Scientist: The binder covers a patch of strands and loops on large ribosomal subunit protein bL21, where acidic side chains lie beside small hydrophobic ones.

The target is: MYAIIKTGGKQIKVEEGQTVYIEKLAAEAGETVTFEDVLFVGGDNVKVGNPTVEGATVTAKVEKQGRAKKITVFRYKPKKNVHKKQGHRQPYTKVTIEKINA

The starting nanobody is: QVQLVESGGGLVRPGGSLRLSCAASGSDYIMTLMGWYRQAPGKQRELVARIYRRGTPEYADSVKGRFTISRDNAKNAVYLQMNSLKPEDTAVYYCNARDFSYNIEAYWGQGTQVTVSS

Co-folded model of the target and the binder:
């Protein structure tokens, strides 16, 4: 059984026990959160949302808040008078899917 | 600028009821999650109840069956009906609101005192 949820403006396929990286949430590590925007439940008993599957939820444990690996960006002014590198790191929330309640 | 305005606290006898209210003003969007935390003297702040935008509630074990959380999304408001109150429910109750999609920080009310005593 799997579900498609909408979070952070994206649709994400999830299964129980899966660890996924999603758009950052305002949540703390160790917290359990509930996703109410379940668009589809797949497997033996398919449920299709209109636009969400009524009464369906997905619970997940927040493992950590983080940022993606750095991408080093070189500026037009190389290191003649500048002693720092600029990096771009995308924020994310790592979660483990605990339960699909369909 | 989002502000949470709380009301409904007070003094009540054991077995009595109170209804807490909290409204989020200054927001152009419906909060993903609203709820209530409480802090008794000398203790850490703890979750009492919270409710997601579509109405999924969550309760601390100590209040299940006695407290009911609800929300009104048109008013961006959350309510806590507290029945069968006990002395151990005495605390400052804080409204909390979060929006997972637009802001990464939570908003807190100033707190309202609930006292359950003979």
């Amino acid at each position: 059984m799997y579900a498609i949820i909408k979070t952070g403006g994206k649709q994400i396929k999830v299964e129980e026990g899966q660890t996924v990286y999603i758009e950052k949430l305002a949540a703390e590590a160790g917290e359990t959160v509930t996703f109410e925007d379940v668009l589809f439940v797949g497997g033996d008993n398919v449920k299709v949302g209109n636009p969400t599957v009524e009464g369906a939820t997905v619970t997940a444990k927040v493992e950590k808040q983080g940022r993606a690996k750095k991408i080093t960006v070189f500026r037009y002014k190389p290191k003649k008078n500048v002693h720092k590198k600029q990096g771009h790191r995308q924020p994310y929330t790592k979660v483990t899917i605990e339960k699909i309640n369909a | 600028q989002v502000q949470l305005v709380e009301s409904g606290g007070g003094l009540v006898r054991p077995g009595g009821s109170l209804r807490l209210s909290c409204a989020a003003s200054g927001s152009d969007y419906i909060m993903t999650l609203m709820g209530w935390y409480r802090q008794a003297p000398g203790k850490q702040r703890e979750l009492v109840a919270r409710i997601y935008r579509r109405g999924t509630p969550e309760y601390a074990d100590s209040v299940k069956g006695r407290f009911t959380i609800s929300r009104d999304n048109a008013k961006n408001a959350v309510y806590l009906q507290m029945n069968s109150l006990k002395p151990e429910d005495t605390a400052v109750y804080y409204c909390n609101a979060r929006d997972f999609s637009y802001n990464i920080e939570a908003y807190w009310g100033q707190g309202t005192q609930v006292t359950v005593s003979s």

Colleague: Every structure and outcome here comes from computation rather than measurement. Numbering is sequential along each chain, not by an antibody scheme. The binder's CDR2 lies along target residues E31 to D37, while CDR3 reaches K24 to A26, E31 and V33.

Scientist: The first step is R98A/I104V, in CDR3. R98 forms a salt bridge with target E31 and hydrogen-bonds to the A26 backbone, while I104 rests against target K24. Would swapping the starting design for this variant improve predicted binding?

Colleague: No, it's a lateral change, so the start remains the incumbent. A98 only grazes A26, and V104 packs against E23 and K24. Binder R53 gains a salt bridge to target E36, and binder Y102 meets target K6, which may offset the lost arginine contacts.

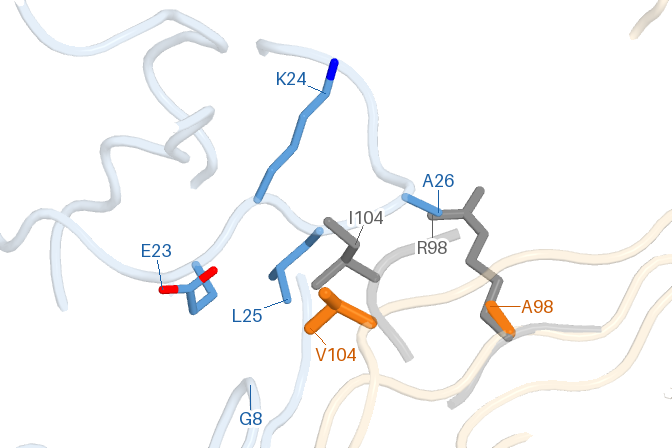
R98A/I104V near target K24 and A26, with the old binder overlaid on the new pose, old side chains gray, new ones orange and target residues blue. Only one of the repeated predictions is pictured each time, with dashes for its possible hydrogen bonds; only those that persist from model to model count as bonds in the text.

Scientist: Next is Y52L/F100L. In CDR2, Y52 hydrogen-bonds to the target's T34 backbone and packs against T34 and E36. In CDR3, F100 sits on target L25 and V33. Does this cost us predicted binding?

Colleague: Yes, a great deal, and no reliable pose emerges. Leucine may be a poor substitute for a flat ring, but either mutation could be responsible.

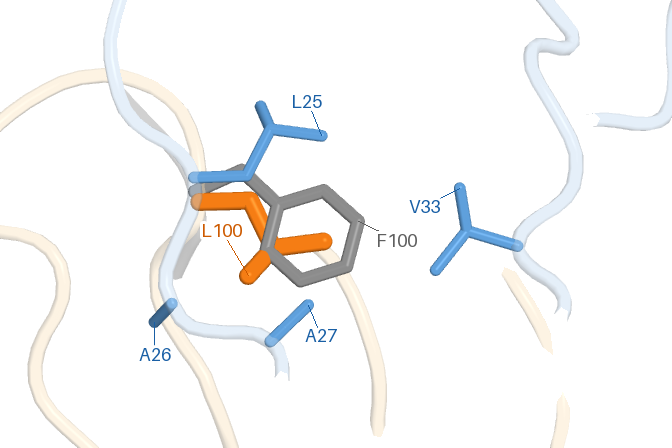
F100L, overlaid on the earlier pose, beside target L25 and V33.

Scientist: In CDR2, R53 pairs with target D37 and bonds through its backbone to E36. In CDR3, N103 just brushes target A26. Should R53G/N103L be avoided?

Colleague: Yes, predicted binding drops sharply, and the binder's placement becomes uncertain. Glycine might make CDR2 too flexible, though N103L could also contribute.

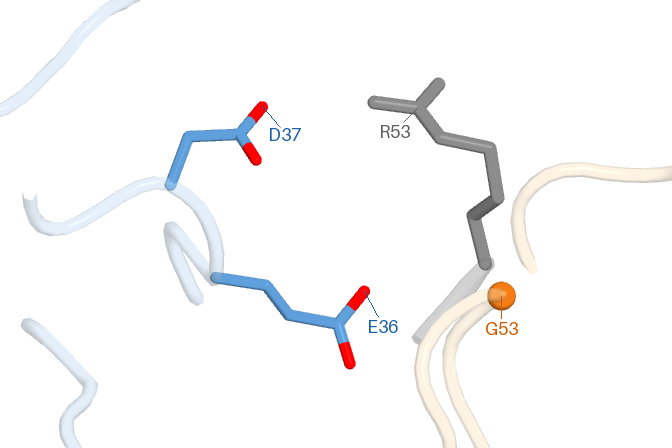
R53G beside target E36 and D37.

Scientist: Would Y52H, changing the ring that lies on target T34 and E36, improve on the incumbent?

Colleague: No, it's a major predicted setback, with no trustworthy pose. Histidine is smaller and more polar, so aromatic character alone seems insufficient.

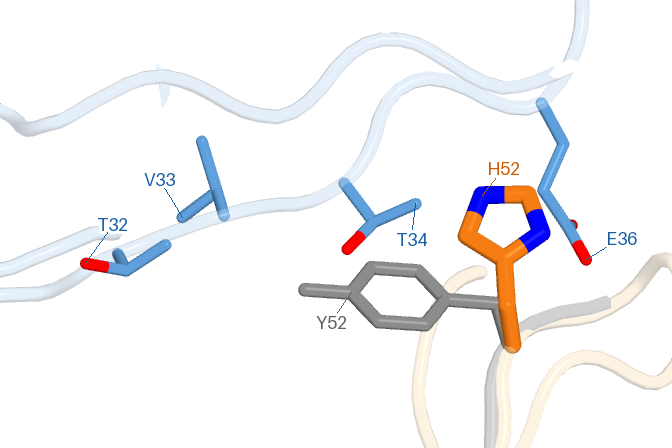
Y52H, overlaid on the earlier pose, near target T34 and E36.

Scientist: In CDR2, R50 forms a salt bridge with target E31 and bonds to the T32 backbone. F100 covers target L25 and V33. Does R50K/F100V cost anything?

Colleague: Yes, modelled binding falls steeply, and the complex is left unresolved. Lysine keeps the charge but has fewer hydrogen-bond donors, and valine has less reach than phenylalanine. Either could matter.

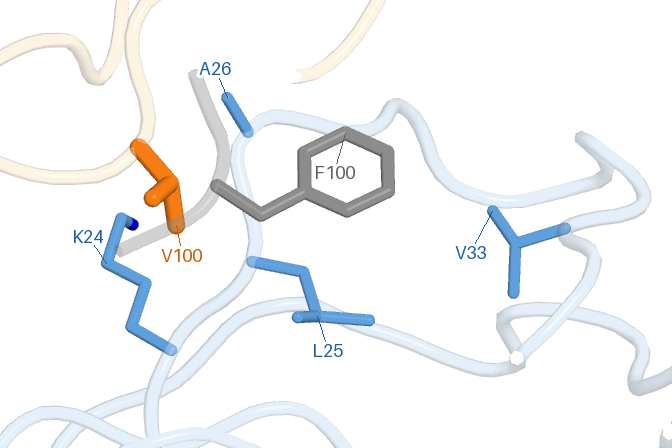
F100V near target L25 and V33.

Scientist: Should we avoid F100Y/N103F, at the ring on target L25 and V33 and the asparagine skimming A26?

Colleague: Yes, predicted binding drops, though less drastically, and the pose is again doubtful. A hydroxyl may suit that hydrophobic spot poorly, or F103 may be too bulky.

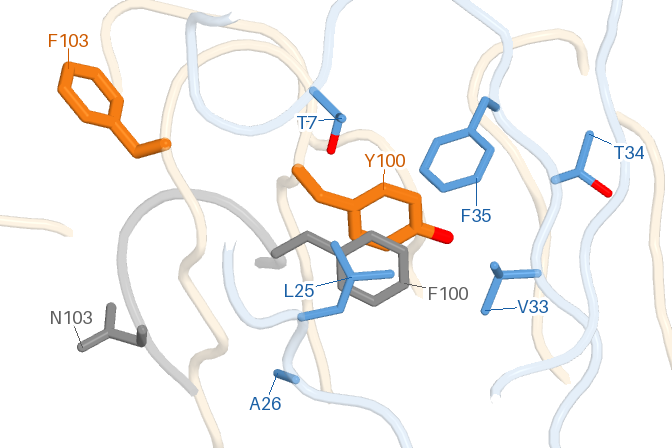
F100Y/N103F around target L25, A26 and V33.

Scientist: Within CDR2, R53 engages target E36 and D37, and E58 hydrogen-bonds to target T34. Would R53K/E58D improve on the incumbent?

Colleague: Yes, it's a predicted improvement and becomes the incumbent. K53 keeps the backbone bond to E36 but shows no salt bridge in this model, and D58 makes no lasting contact. These contacts don't explain the gain, and neither mutation can take sole credit.

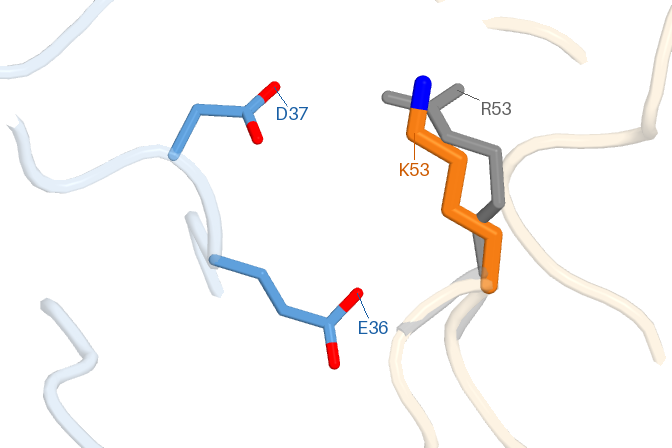
R53K beside target E36 and D37.

Scientist: Now K53's backbone bonds to target E36, while R98 contacts target A26 and pairs with E31. Does K53E/R98D cost us binding?

Colleague: Yes, the predicted loss is severe, with no dependable pose. Both mutations put negative charge near acidic target residues, so repulsion is plausible.

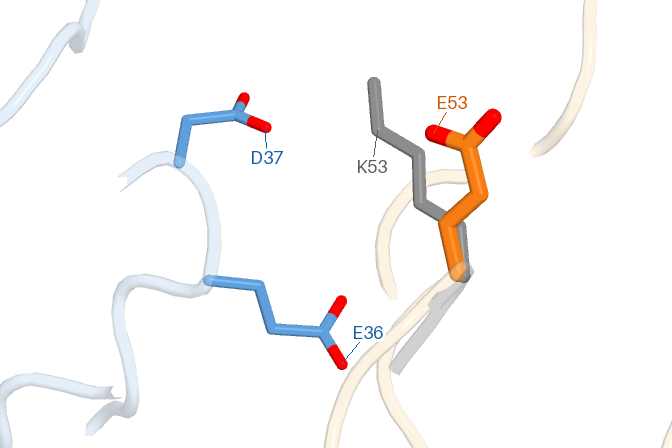
K53E, overlaid on the earlier pose, near target E36 and D37.

Scientist: Should Y52L on its own be avoided? The tyrosine still lies against target T34 and E36.

Colleague: Yes, computed binding plunges and the binder finds no convincing position. This mutation is damaging by itself, probably because leucine offers neither the broad ring nor the hydroxyl.

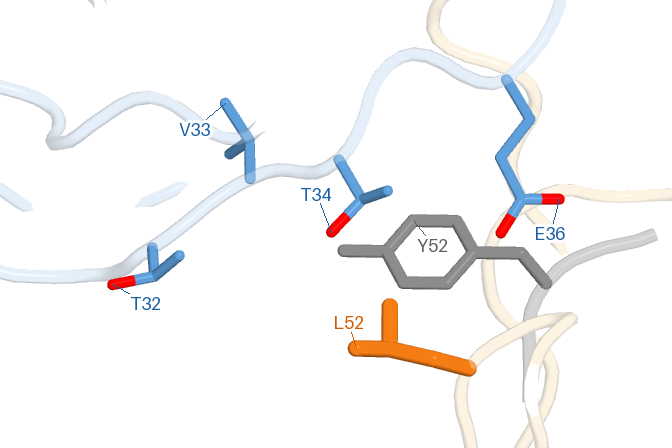
Y52L near target T34 and E36.

Scientist: I104 leans on target K24. Would I104V alone improve on the incumbent?

Colleague: No, predicted binding is about level, so the incumbent stays. V104 touches K24, L25 and A26, but touching more residues brings no evident benefit.

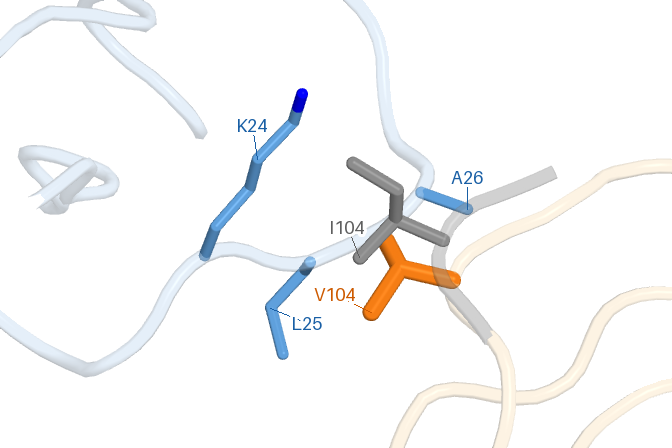
I104V beside target K24, L25 and A26.

Scientist: In CDR2, R54 and G55 both make backbone bonds to target E36. R54 also packs on target E36 and T52 and pairs with D37. Does R54H/G55K cost anything?

Colleague: Yes, much of the predicted binding is lost, along with any clear pose. Histidine is shorter and mostly uncharged, while replacing glycine may distort the turn around E36. We can't separate the two effects.

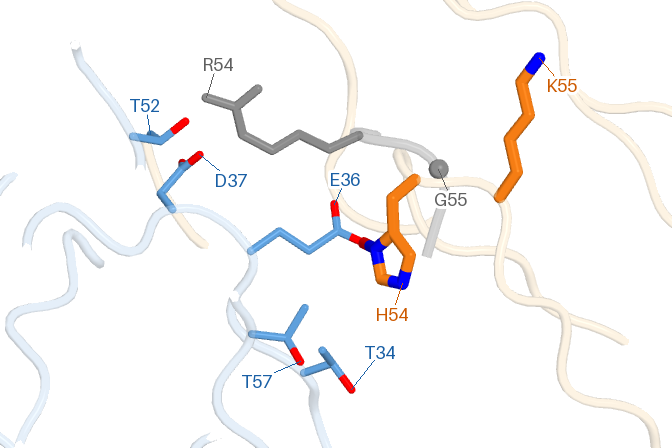
R54H/G55K near target E36, D37 and T52.

Scientist: What about Y52Q, where the tyrosine meets target T34 and E36? Should it be avoided?

Colleague: Yes, expected binding drops heavily, and the docking is uncertain. Glutamine can hydrogen-bond, yet fares poorly like histidine and leucine. The site seems to need tyrosine's combination of shape and polarity.

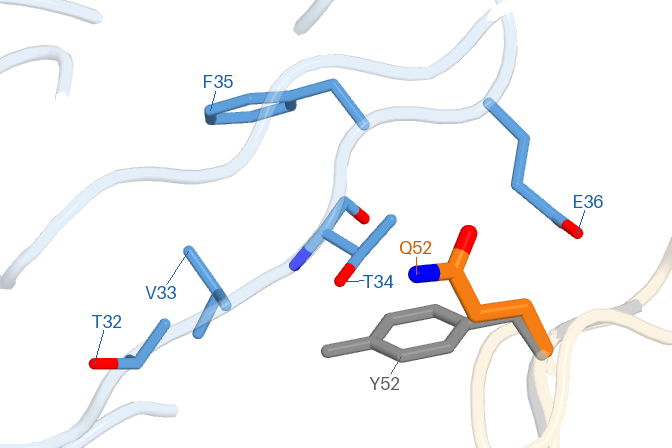
Y52Q, overlaid on the earlier pose, near target T34 and E36.

Scientist: S101, in CDR3, has no stable contact with the target. Would S101D improve on the incumbent?

Colleague: Yes, predicted binding improves, and we carry it forward. D101 sits near target D37, a like charge that should be unfavorable, so the contacts leave this gain unexplained.

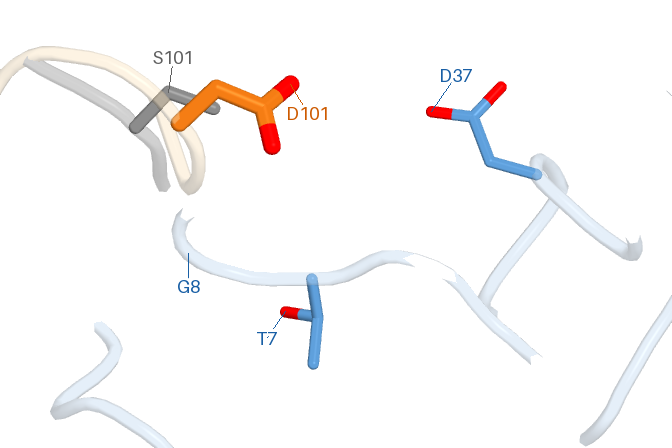
S101D near target G8 and D37.

Scientist: M31, in CDR1, makes no steady target contact, and I104 packs against target K24. Does M31L/I104G cost us anything?

Colleague: No, it gains predicted binding and becomes the incumbent. L31 stays off the target, and G104 only skims K24 to A26. However, binder F100 gains a backbone-to-backbone bond with target G8, and binder E105 pairs with K24. Glycine may let CDR3 settle differently, though M31L could contribute.

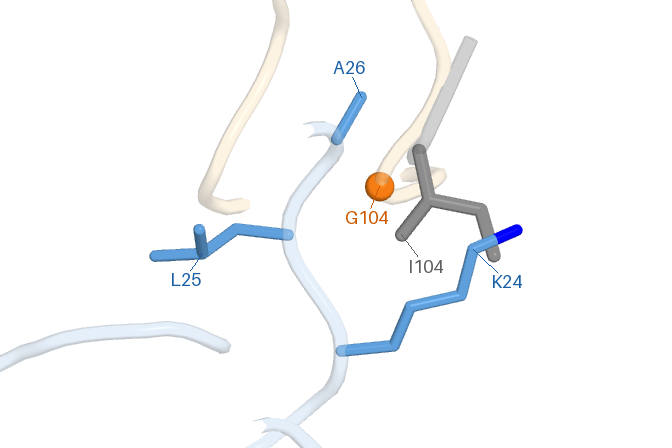
I104G beside target K24, L25 and A26.

Scientist: F100 now bonds to target G8 as well as covering L25 and V33. Should F100L alone be avoided?

Colleague: Yes, predicted binding falls a long way. L100 packs on A26 instead, and the E105 salt bridge to K24 disappears. Binder D101 also loses a bond it makes to the G8 backbone in the incumbent, and moves away from D37. The phenyl ring probably anchors the whole loop.

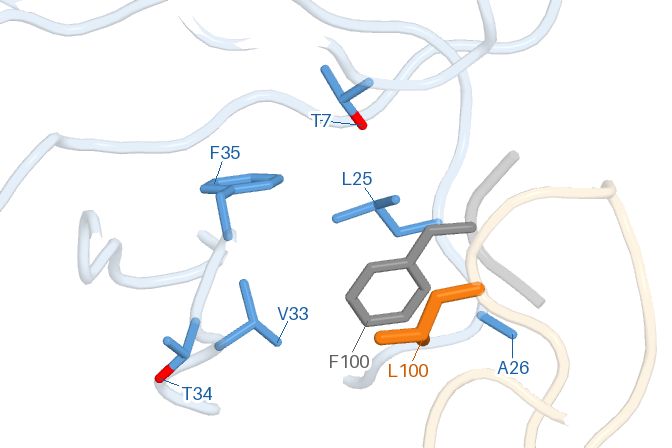
F100L near target L25, A26 and V33.

Scientist: R54 pairs with target D37, and both packs against and backbone-bonds to E36. Would R54N improve on the incumbent?

Colleague: No, it's a large predicted setback, without a credible pose. Asparagine is short and neutral, so arginine's reach and charge likely matter here.

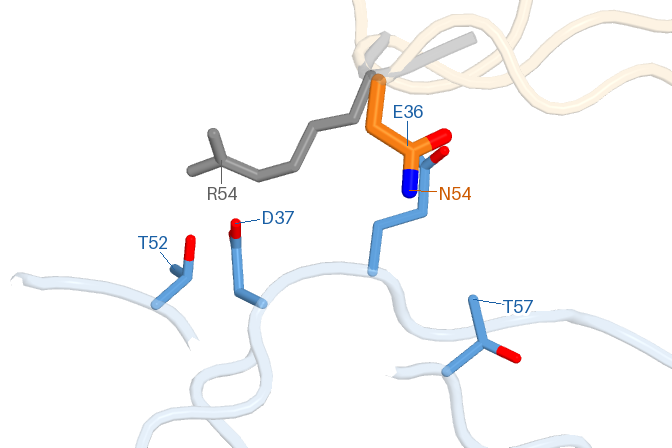
R54N, overlaid on the earlier pose, near target E36 and D37.

Scientist: Which design comes out best?

Colleague: The one carrying M31L/R53K/E58D/S101D/I104G. It is predicted to bind far better than the start, with a confidently modelled interface in which K53 does pair with target D37.

Its sequence is: QVQLVESGGGLVRPGGSLRLSCAASGSDYILTLMGWYRQAPGKQRELVARIYKRGTPDYADSVKGRFTISRDNAKNAVYLQMNSLKPEDTAVYYCNARDFDYNGEAYWGQGTQVTVSS

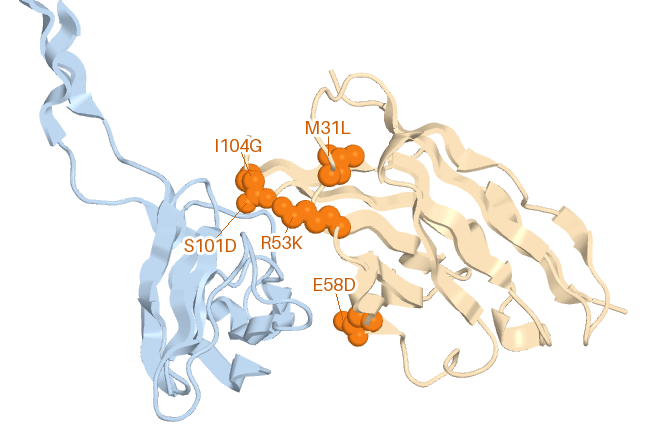
The final complex, with the target pale blue, the binder pale orange and side chains that differ from the start as orange spheres.

Scientist: So what does this target want from a binder?

Colleague: The predictions favor a CDR2 whose backbone at 53 to 56 grips target E36, with positive side chains at 53 and 54 facing D37 and tyrosine at 52 lying on T34. Binder R50 and R98 pair with target E31, though R98 appears less essential. In CDR3, they favor phenylalanine at 100 on target L25 and V33, aspartate at 101 near G8, and room for E105 to reach K24, with no need for bulk at 104. They argue against replacing Y52 or F100, shortening R54, or putting acidic residues at 53 and 98 together.